Biochemist: The target is ribonuclease P protein component 4: MGFKVKRRRIDKRSVAEELMKLMTLSLNHGGNLKLADRYVELARGLSMKSRVRITKRMKHFICRGCKRVLIPGVTARFRVRTKREKHIAVTCLRCGHIHRRILP

The starting design is an 83-residue minibinder: MIKKREFKEFVRIALKWLNKVLESTGSEIAKKAIEVIENIMNGESSPSELEKVIDELADDEDDDPVLEPVIPVYLFLRDDDDE

Here is the predicted structure of the unmutated complex.
């Protein structure tokens, strides 16, 4: 049984700032996808460990299928569809998952 | 609202992309998108103006290269995170 009860004093404001920084770094490394994906892995791990949620603003750029970063024009395709309801479709070019956002 | 620093970094990437589209195609929509984004940065416009740009493209050309940089900026600006 290797469970250890470890806690740290959680400064949630500081964690939220670190999460934003990691996601911004990920989005800026379109030329190095391994590094970009590493930043998302770190952000997801920090979020789980600290119980500070990654905001919806940042989650727009994490694929729900493969959990890797959605970089516009590099790993993701951003489009608009208008046939029935106007919505944004974000397609992960790596795993094919499609994310739909309704436009108000 | 979003913090001005994170917004500027996101916008800088989008503007670089839009300028490449403008240089290669002469697109009037790309020029309009640049102007709208710059006005939003100056506090002279709101994210709803980007929505209008997306609407224009949705009606005519849903594969326009302007959509790729514009949609992410709009999604970032949309008020999903109150305060």

What does the site look like?

Structural biologist: Target helices supply Met20, Thr24, Leu27, Asn28, Arg57 and Phe61, a loop adds Pro72, and strands carry Phe78, Arg79, Val80 and Ile88. All structures and binding changes here are computed, not measured.

Biochemist: Call the best design so far the parent. What does K3L+D80M do?

Structural biologist: It is predicted to strengthen binding, and becomes the parent. Binder Lys3 only grazes target Glu17, whereas leucine rests against target Met20 and Lys21. Binder Met80 reaches target Arg57, where aspartate has no steady partner. Both loop edits plausibly add nonpolar contact, but their contributions can't be separated.

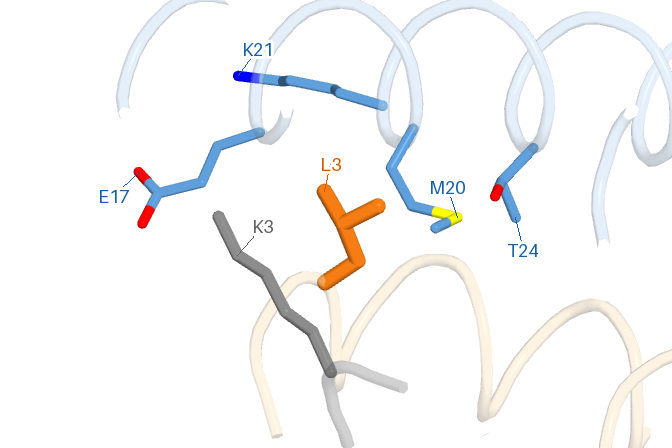
K3L beside target Glu17, Met20 and Lys21, with the old side chain gray, the new one orange and target residues blue. The close-ups each come from a single predicted structure, whose polar contacts are dashed; a bond that most other predictions lack is treated as absent in the text.

Biochemist: And I54F+D63W+M80D+E83Q?

Structural biologist: A large predicted loss. Binder Phe54 adds contact with target Leu103, but Trp63 gives up a salt bridge to target Arg79, and restoring Asp80 loosens the contact with target Arg57. Those sacrifices may outweigh the new packing.

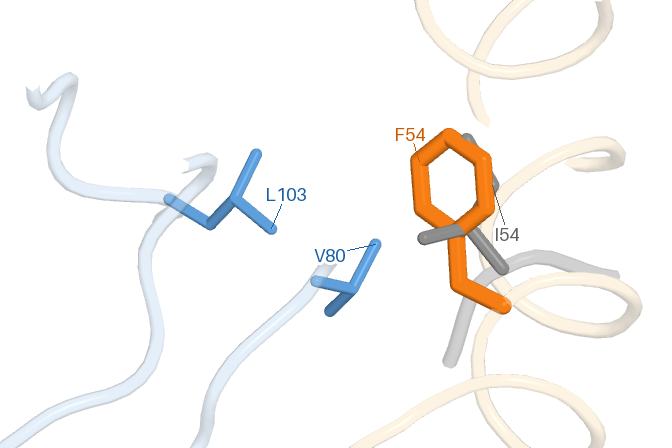
I54F with target Val80 and Leu103.

Biochemist: How does N19R+D60K+P72S+D79Y fare?

Structural biologist: Predicted binding is reduced. In binder helix 4, Ser72 keeps proline's contacts with target Pro72 and Phe78 but loses Phe61. Binder Tyr79 lies against target His60 and Arg101, without aspartate's hydrogen bond to His60. Neither edit can be singled out.

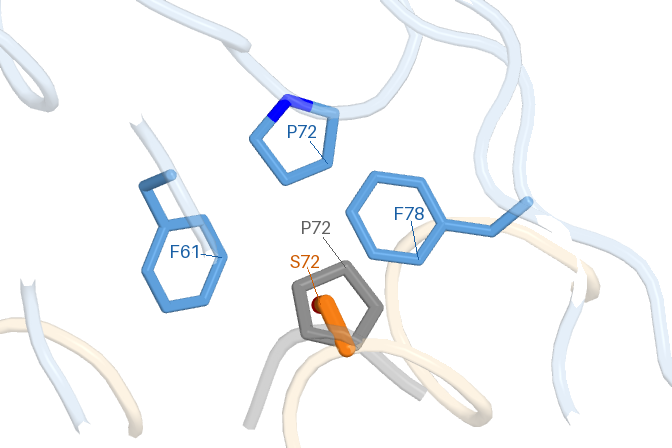
P72S with target Phe61, Pro72 and Phe78.

Biochemist: What about D60K+D63N+E68D+I71S?

Structural biologist: The calculation strongly disfavors it. Binder Ser71 puts a hydroxyl against target Phe78 and Ile88, probably a poor match for those nonpolar groups. The salt bridge to target Arg79 moves from binder position 63 to Asp68, and binder Tyr74 loses target Ile88.

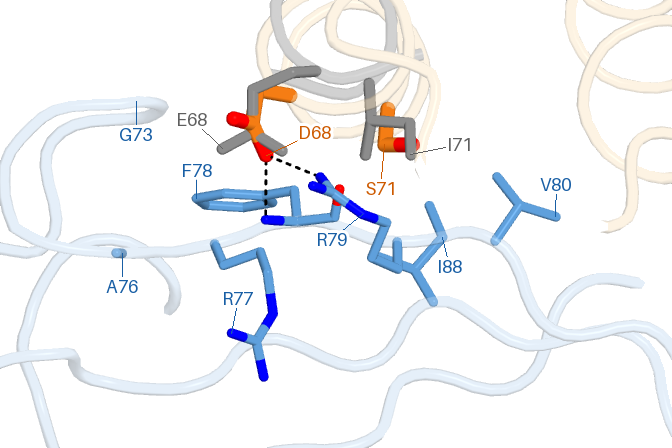
E68D+I71S with target Phe78, Arg79 and Ile88.

Biochemist: And A14Q+D64Q+L67H+E68D?

Structural biologist: A predicted gain, making this variant the parent. Binder Gln64 hydrogen-bonds to target Arg79, where aspartate has no steady contact. Binder His67 keeps leucine's contact with target Val80 and adds a hydrogen bond to its backbone. Binder Asp68 retains glutamate's bond to the target Phe78 backbone, drops the one to Gly73 and pairs with Arg79. This polar network seems to suit the strand's available backbone groups.

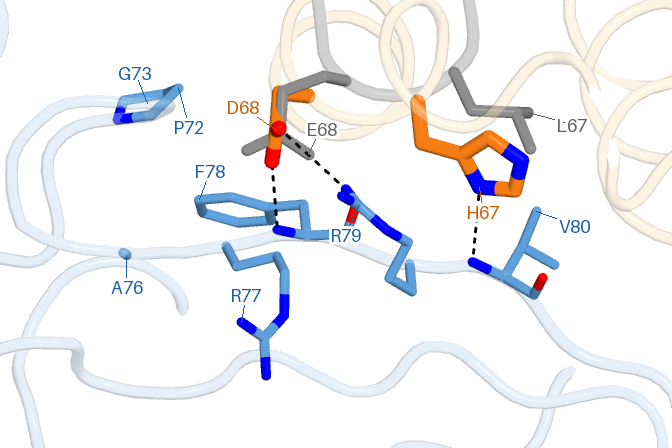
E68D+L67H with target Phe78, Arg79 and Val80.

Biochemist: What happens with F10M+F76H?

Structural biologist: It is predicted to weaken binding greatly. Binder Phe10 covers target Leu27 and Pro72, while methionine merely brushes Asn28. Binder Phe76 nestles among target Met20, Arg57, Met58 and Phe61, and the more polar histidine keeps only Arg57. Losing hydrophobic contact in two places is the likely cost.

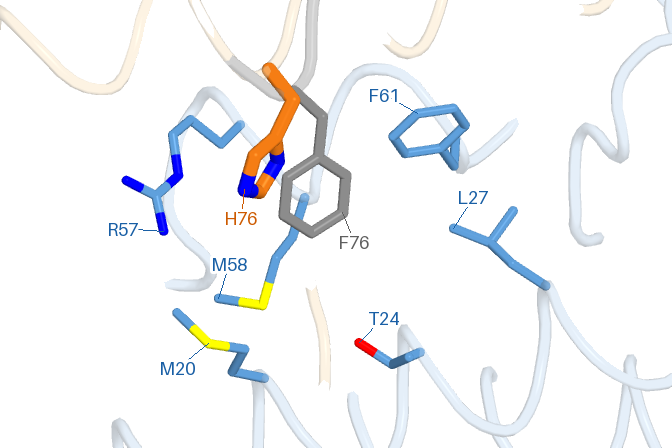
F76H with target Met20, Arg57, Met58 and Phe61.

Biochemist: And F7Y+I13L+R78M+D79G?

Structural biologist: Predicted binding is essentially unchanged, so the parent stays. Replacing binder Arg78 removes a positive charge near target Arg101, but replacing binder Asp79 removes a salt bridge to that arginine and a hydrogen bond to target His60. The effects may cancel.

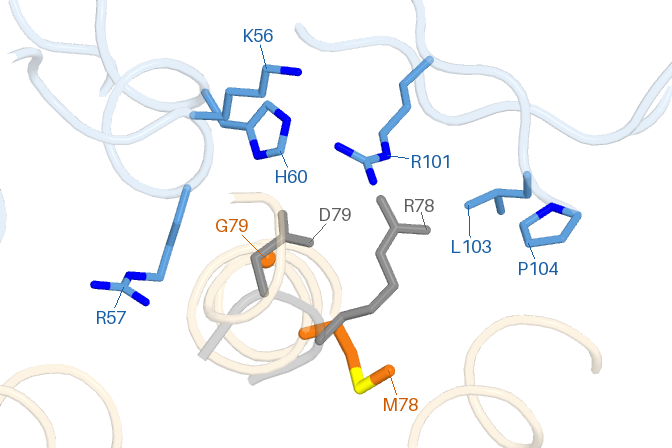
D79G+R78M with target Arg57, His60 and Arg101.

Biochemist: How about E6V+E9N+L57R+P72Y?

Structural biologist: Predicted binding is sharply reduced. Binder positions 6 and 9 both let go of target Asn28. Binder Tyr72 touches the same residues as proline, target Phe61, Pro72 and Phe78, but its bulk may unsettle helix 4, since binder His67 loses its hold on target Val80.

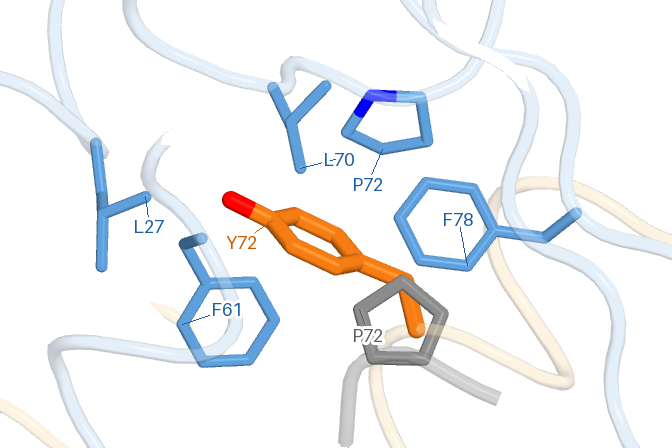
P72Y with target Phe61, Pro72 and Phe78.

Biochemist: And Q64D+D68L+I71L+F76E?

Structural biologist: A large predicted loss, and the binder shifts position. Its Leu68 side chain can neither hydrogen-bond to the target Phe78 backbone nor pair with Arg79, which also loses its bond from binder position 64. Binder Leu71 keeps isoleucine's partners. Binder Glu76 forms a salt bridge with target Arg57 but abandons Met20 and Met58, probably a poor trade in a hydrophobic patch.

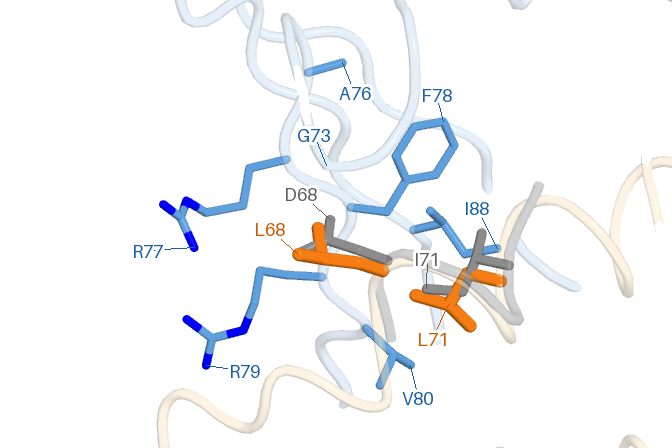
I71L+D68L with target Gly73, Phe78, Arg79 and Ile88.

Biochemist: What does E9D+D59N do?

Structural biologist: The calculation shows no real preference, and the parent remains. The shorter binder Asp9 draws back from target Asn28, while binder position 59 skims target Thr82 either way. Close contact from position 9 appears dispensable.

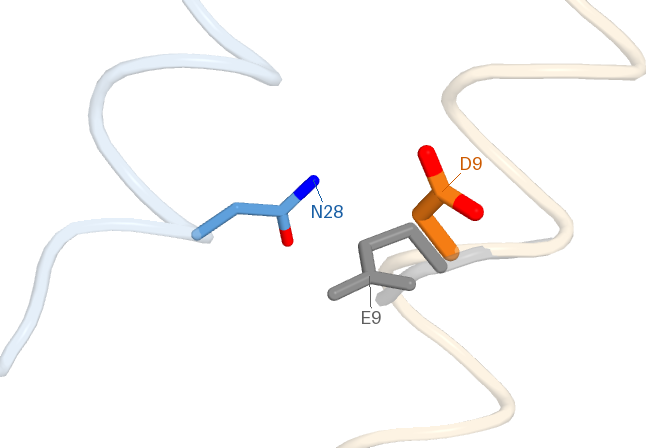
E9D with target Asn28.

Biochemist: And L75M+E83L?

Structural biologist: No appreciable predicted change, so neither edit is kept. Binder Met75 holds leucine's contacts with target Phe78 and Ile88, exchanging His60 for Val90, which suggests either nonpolar chain fits. The binder's terminal Leu83 reaches target Arg101 without evident benefit.

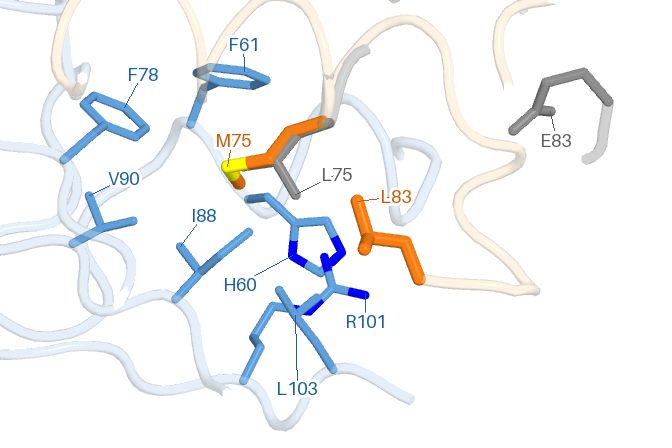
L75M+E83L with target Phe78, Ile88, Val90 and Arg101.

Biochemist: What about F7H+L57D+A58V+P72F?

Structural biologist: This variant is heavily disfavored by the calculation. Binder Phe72 adds target Leu27 to proline's contacts, yet binder Glu6 and Glu9 lose target Asn28. As with tyrosine, a large ring here may displace neighboring contacts, though the other edits could contribute.

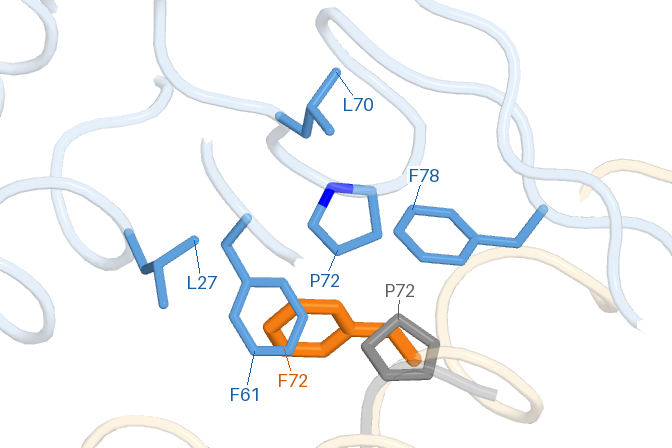
P72F with target Leu27, Phe61, Pro72 and Phe78.

Biochemist: And L57A+R78V?

Structural biologist: Predicted binding stays about level, and the parent stands. Binder Leu57 hardly reaches target Val80, so alanine forfeits little. Binder Val78 removes the like charge near target Arg101, which suggests that repulsion is minor.

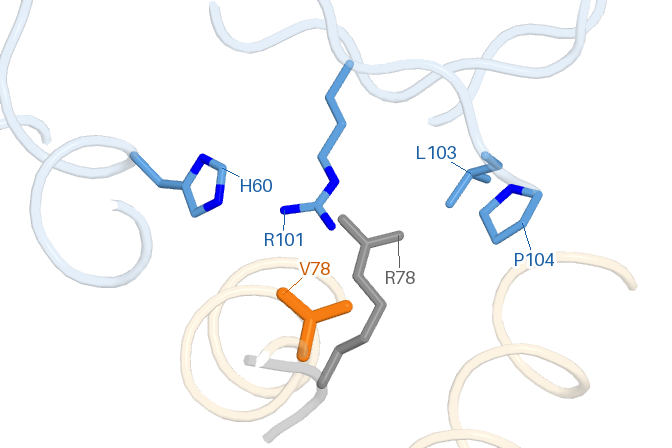
R78V with target His60, Arg101 and Leu103.

Biochemist: How does E51R+D63N+P72S+F76L fare?

Structural biologist: Predicted binding is improved, and this becomes the parent. Binder Glu51 has no steady partner, whereas arginine lies on target Leu103 and hydrogen-bonds to the Pro104 backbone, despite the nearby positive Lys86. Binder Ser72 again loses target Phe61, while binder Leu76 keeps it and makes a backbone hydrogen bond with target Arg57. Leucine leaves target Met20 and Met58, but binder Phe7 now covers both. The gain may come from the arginine's reach, this repacking, or both.

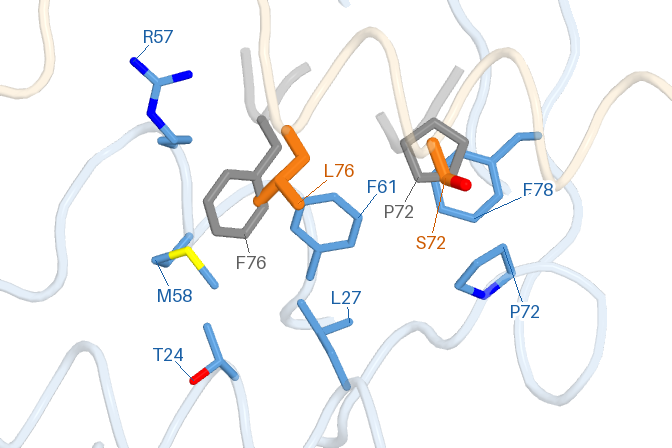
F76L+P72S with target Arg57, Met58, Phe61 and Phe78.

Biochemist: And E6Q+D68I+L77G+M80E?

Structural biologist: It is predicted to weaken binding substantially, and the binder sits differently. Its Ile68 loses aspartate's links to the target Phe78 backbone and Arg79. Binder Met80 spans target Lys56, Arg57 and His60, while glutamate scarcely meets Arg57. Glycine at binder position 77 may also loosen helix 4.

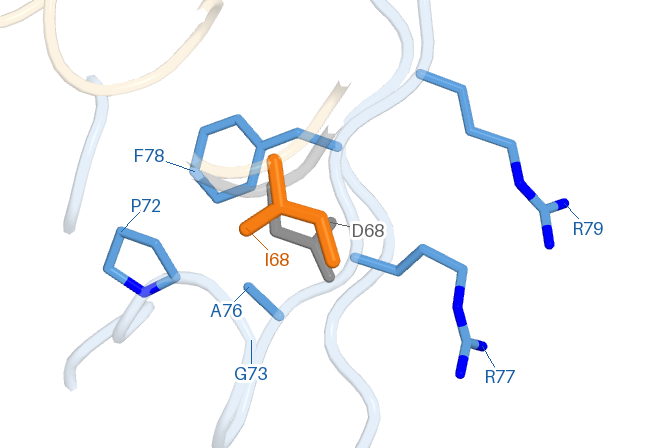
D68I with target Pro72, Gly73, Phe78 and Arg79.

Biochemist: What happens with V11M+A33G+D59E+D68N?

Structural biologist: Neither a clear predicted gain nor a loss, so the parent is retained. Binder Asn68 loses the salt bridge to target Arg79 but still bonds to the Phe78 backbone, suggesting the hydrogen bond matters more than the charge. Binder Glu59 drops aspartate's bonds to target Val80 and Thr82 without apparent net cost.

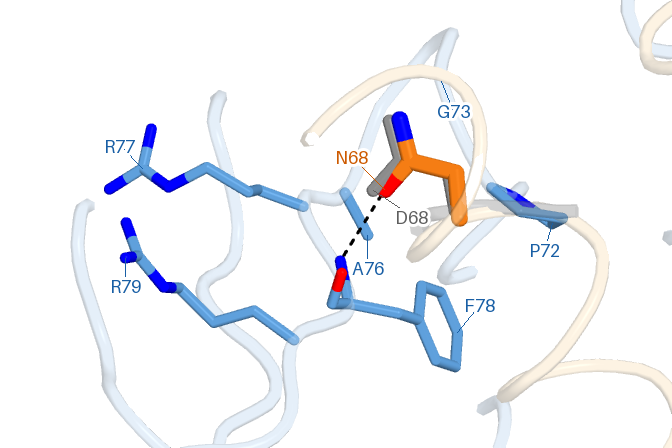
D68N with target Gly73, Phe78 and Arg79.

Biochemist: And D60K+I71A?

Structural biologist: Predicted binding is about the same, and the edits aren't carried forward. Binder position 60 has no steady partner either way. Binder Ala71 keeps target Phe78 and Ile88 while losing Arg79 and Val80. Bulk seems optional here, so the earlier Ser71 variant may suffer from polarity or from its other edits.

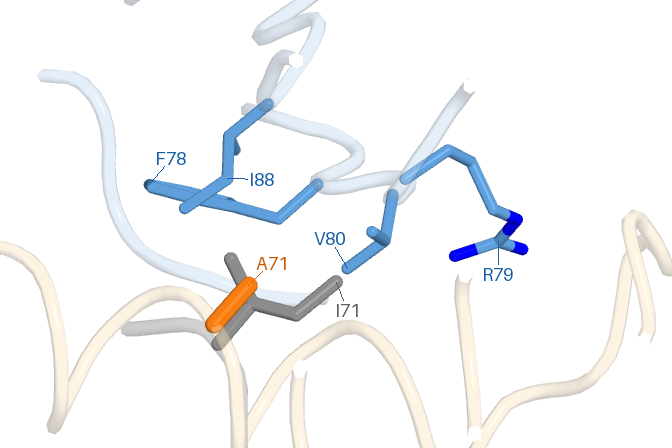
I71A with target Phe78, Arg79, Val80 and Ile88.

Biochemist: How about I13M+D79G?

Structural biologist: The calculation rates it level with the parent, which stays. Binder Met13 meets target Asn28 just as isoleucine does, and binder Asp79 has no steady contact to lose in this parent.

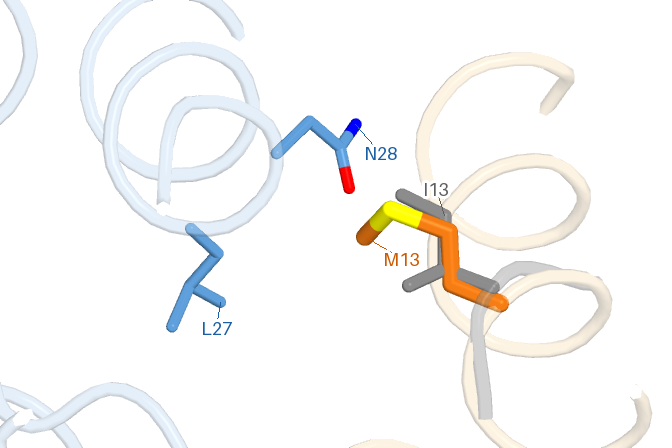
I13M with target Leu27 and Asn28.

Biochemist: Which design comes out best overall?

Structural biologist: The one combining K3L+D80M, A14Q+D64Q+L67H+E68D and E51R+D63N+P72S+F76L. It shows a large predicted gain over the start, with a confidently modelled interface.

Its sequence is: MILKREFKEFVRIQLKWLNKVLESTGSEIAKKAIEVIENIMNGESSPSELRKVIDELADDEDNQPVHDPVISVYLLLRDMDDE

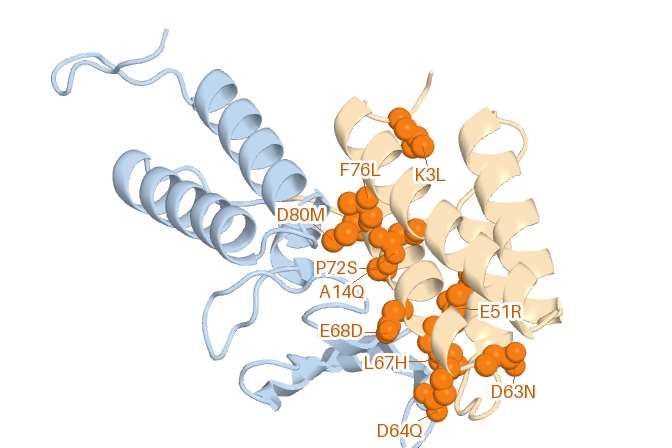
The final complex, target pale blue and binder pale orange, with side chains that differ from the start as orange spheres.

Biochemist: So what does this target want from a binder?

Structural biologist: The predictions favor a helix 4 that combines polar anchoring with hydrophobic cover, though grouped edits make individual roles inferences. Binder position 68 should hydrogen-bond to the target Phe78 backbone, as aspartate and asparagine do, with binder Gln64 and His67 alongside target Arg79. Nonpolar side chains at binder positions 71 and 75 suit target Phe78 and Ile88, and leucine or phenylalanine at binder position 76 suits target Phe61. Binder position 72 does best small, as proline or serine.

Around that helix, the favored design places binder Phe7 and Phe10 on the target's nonpolar surface, binder Met80 against target Arg57, and binder Arg51 by target Leu103. The predictions argue against binders with aliphatic residues at 68, aromatic rings at 72, or polar and charged side chains at 76.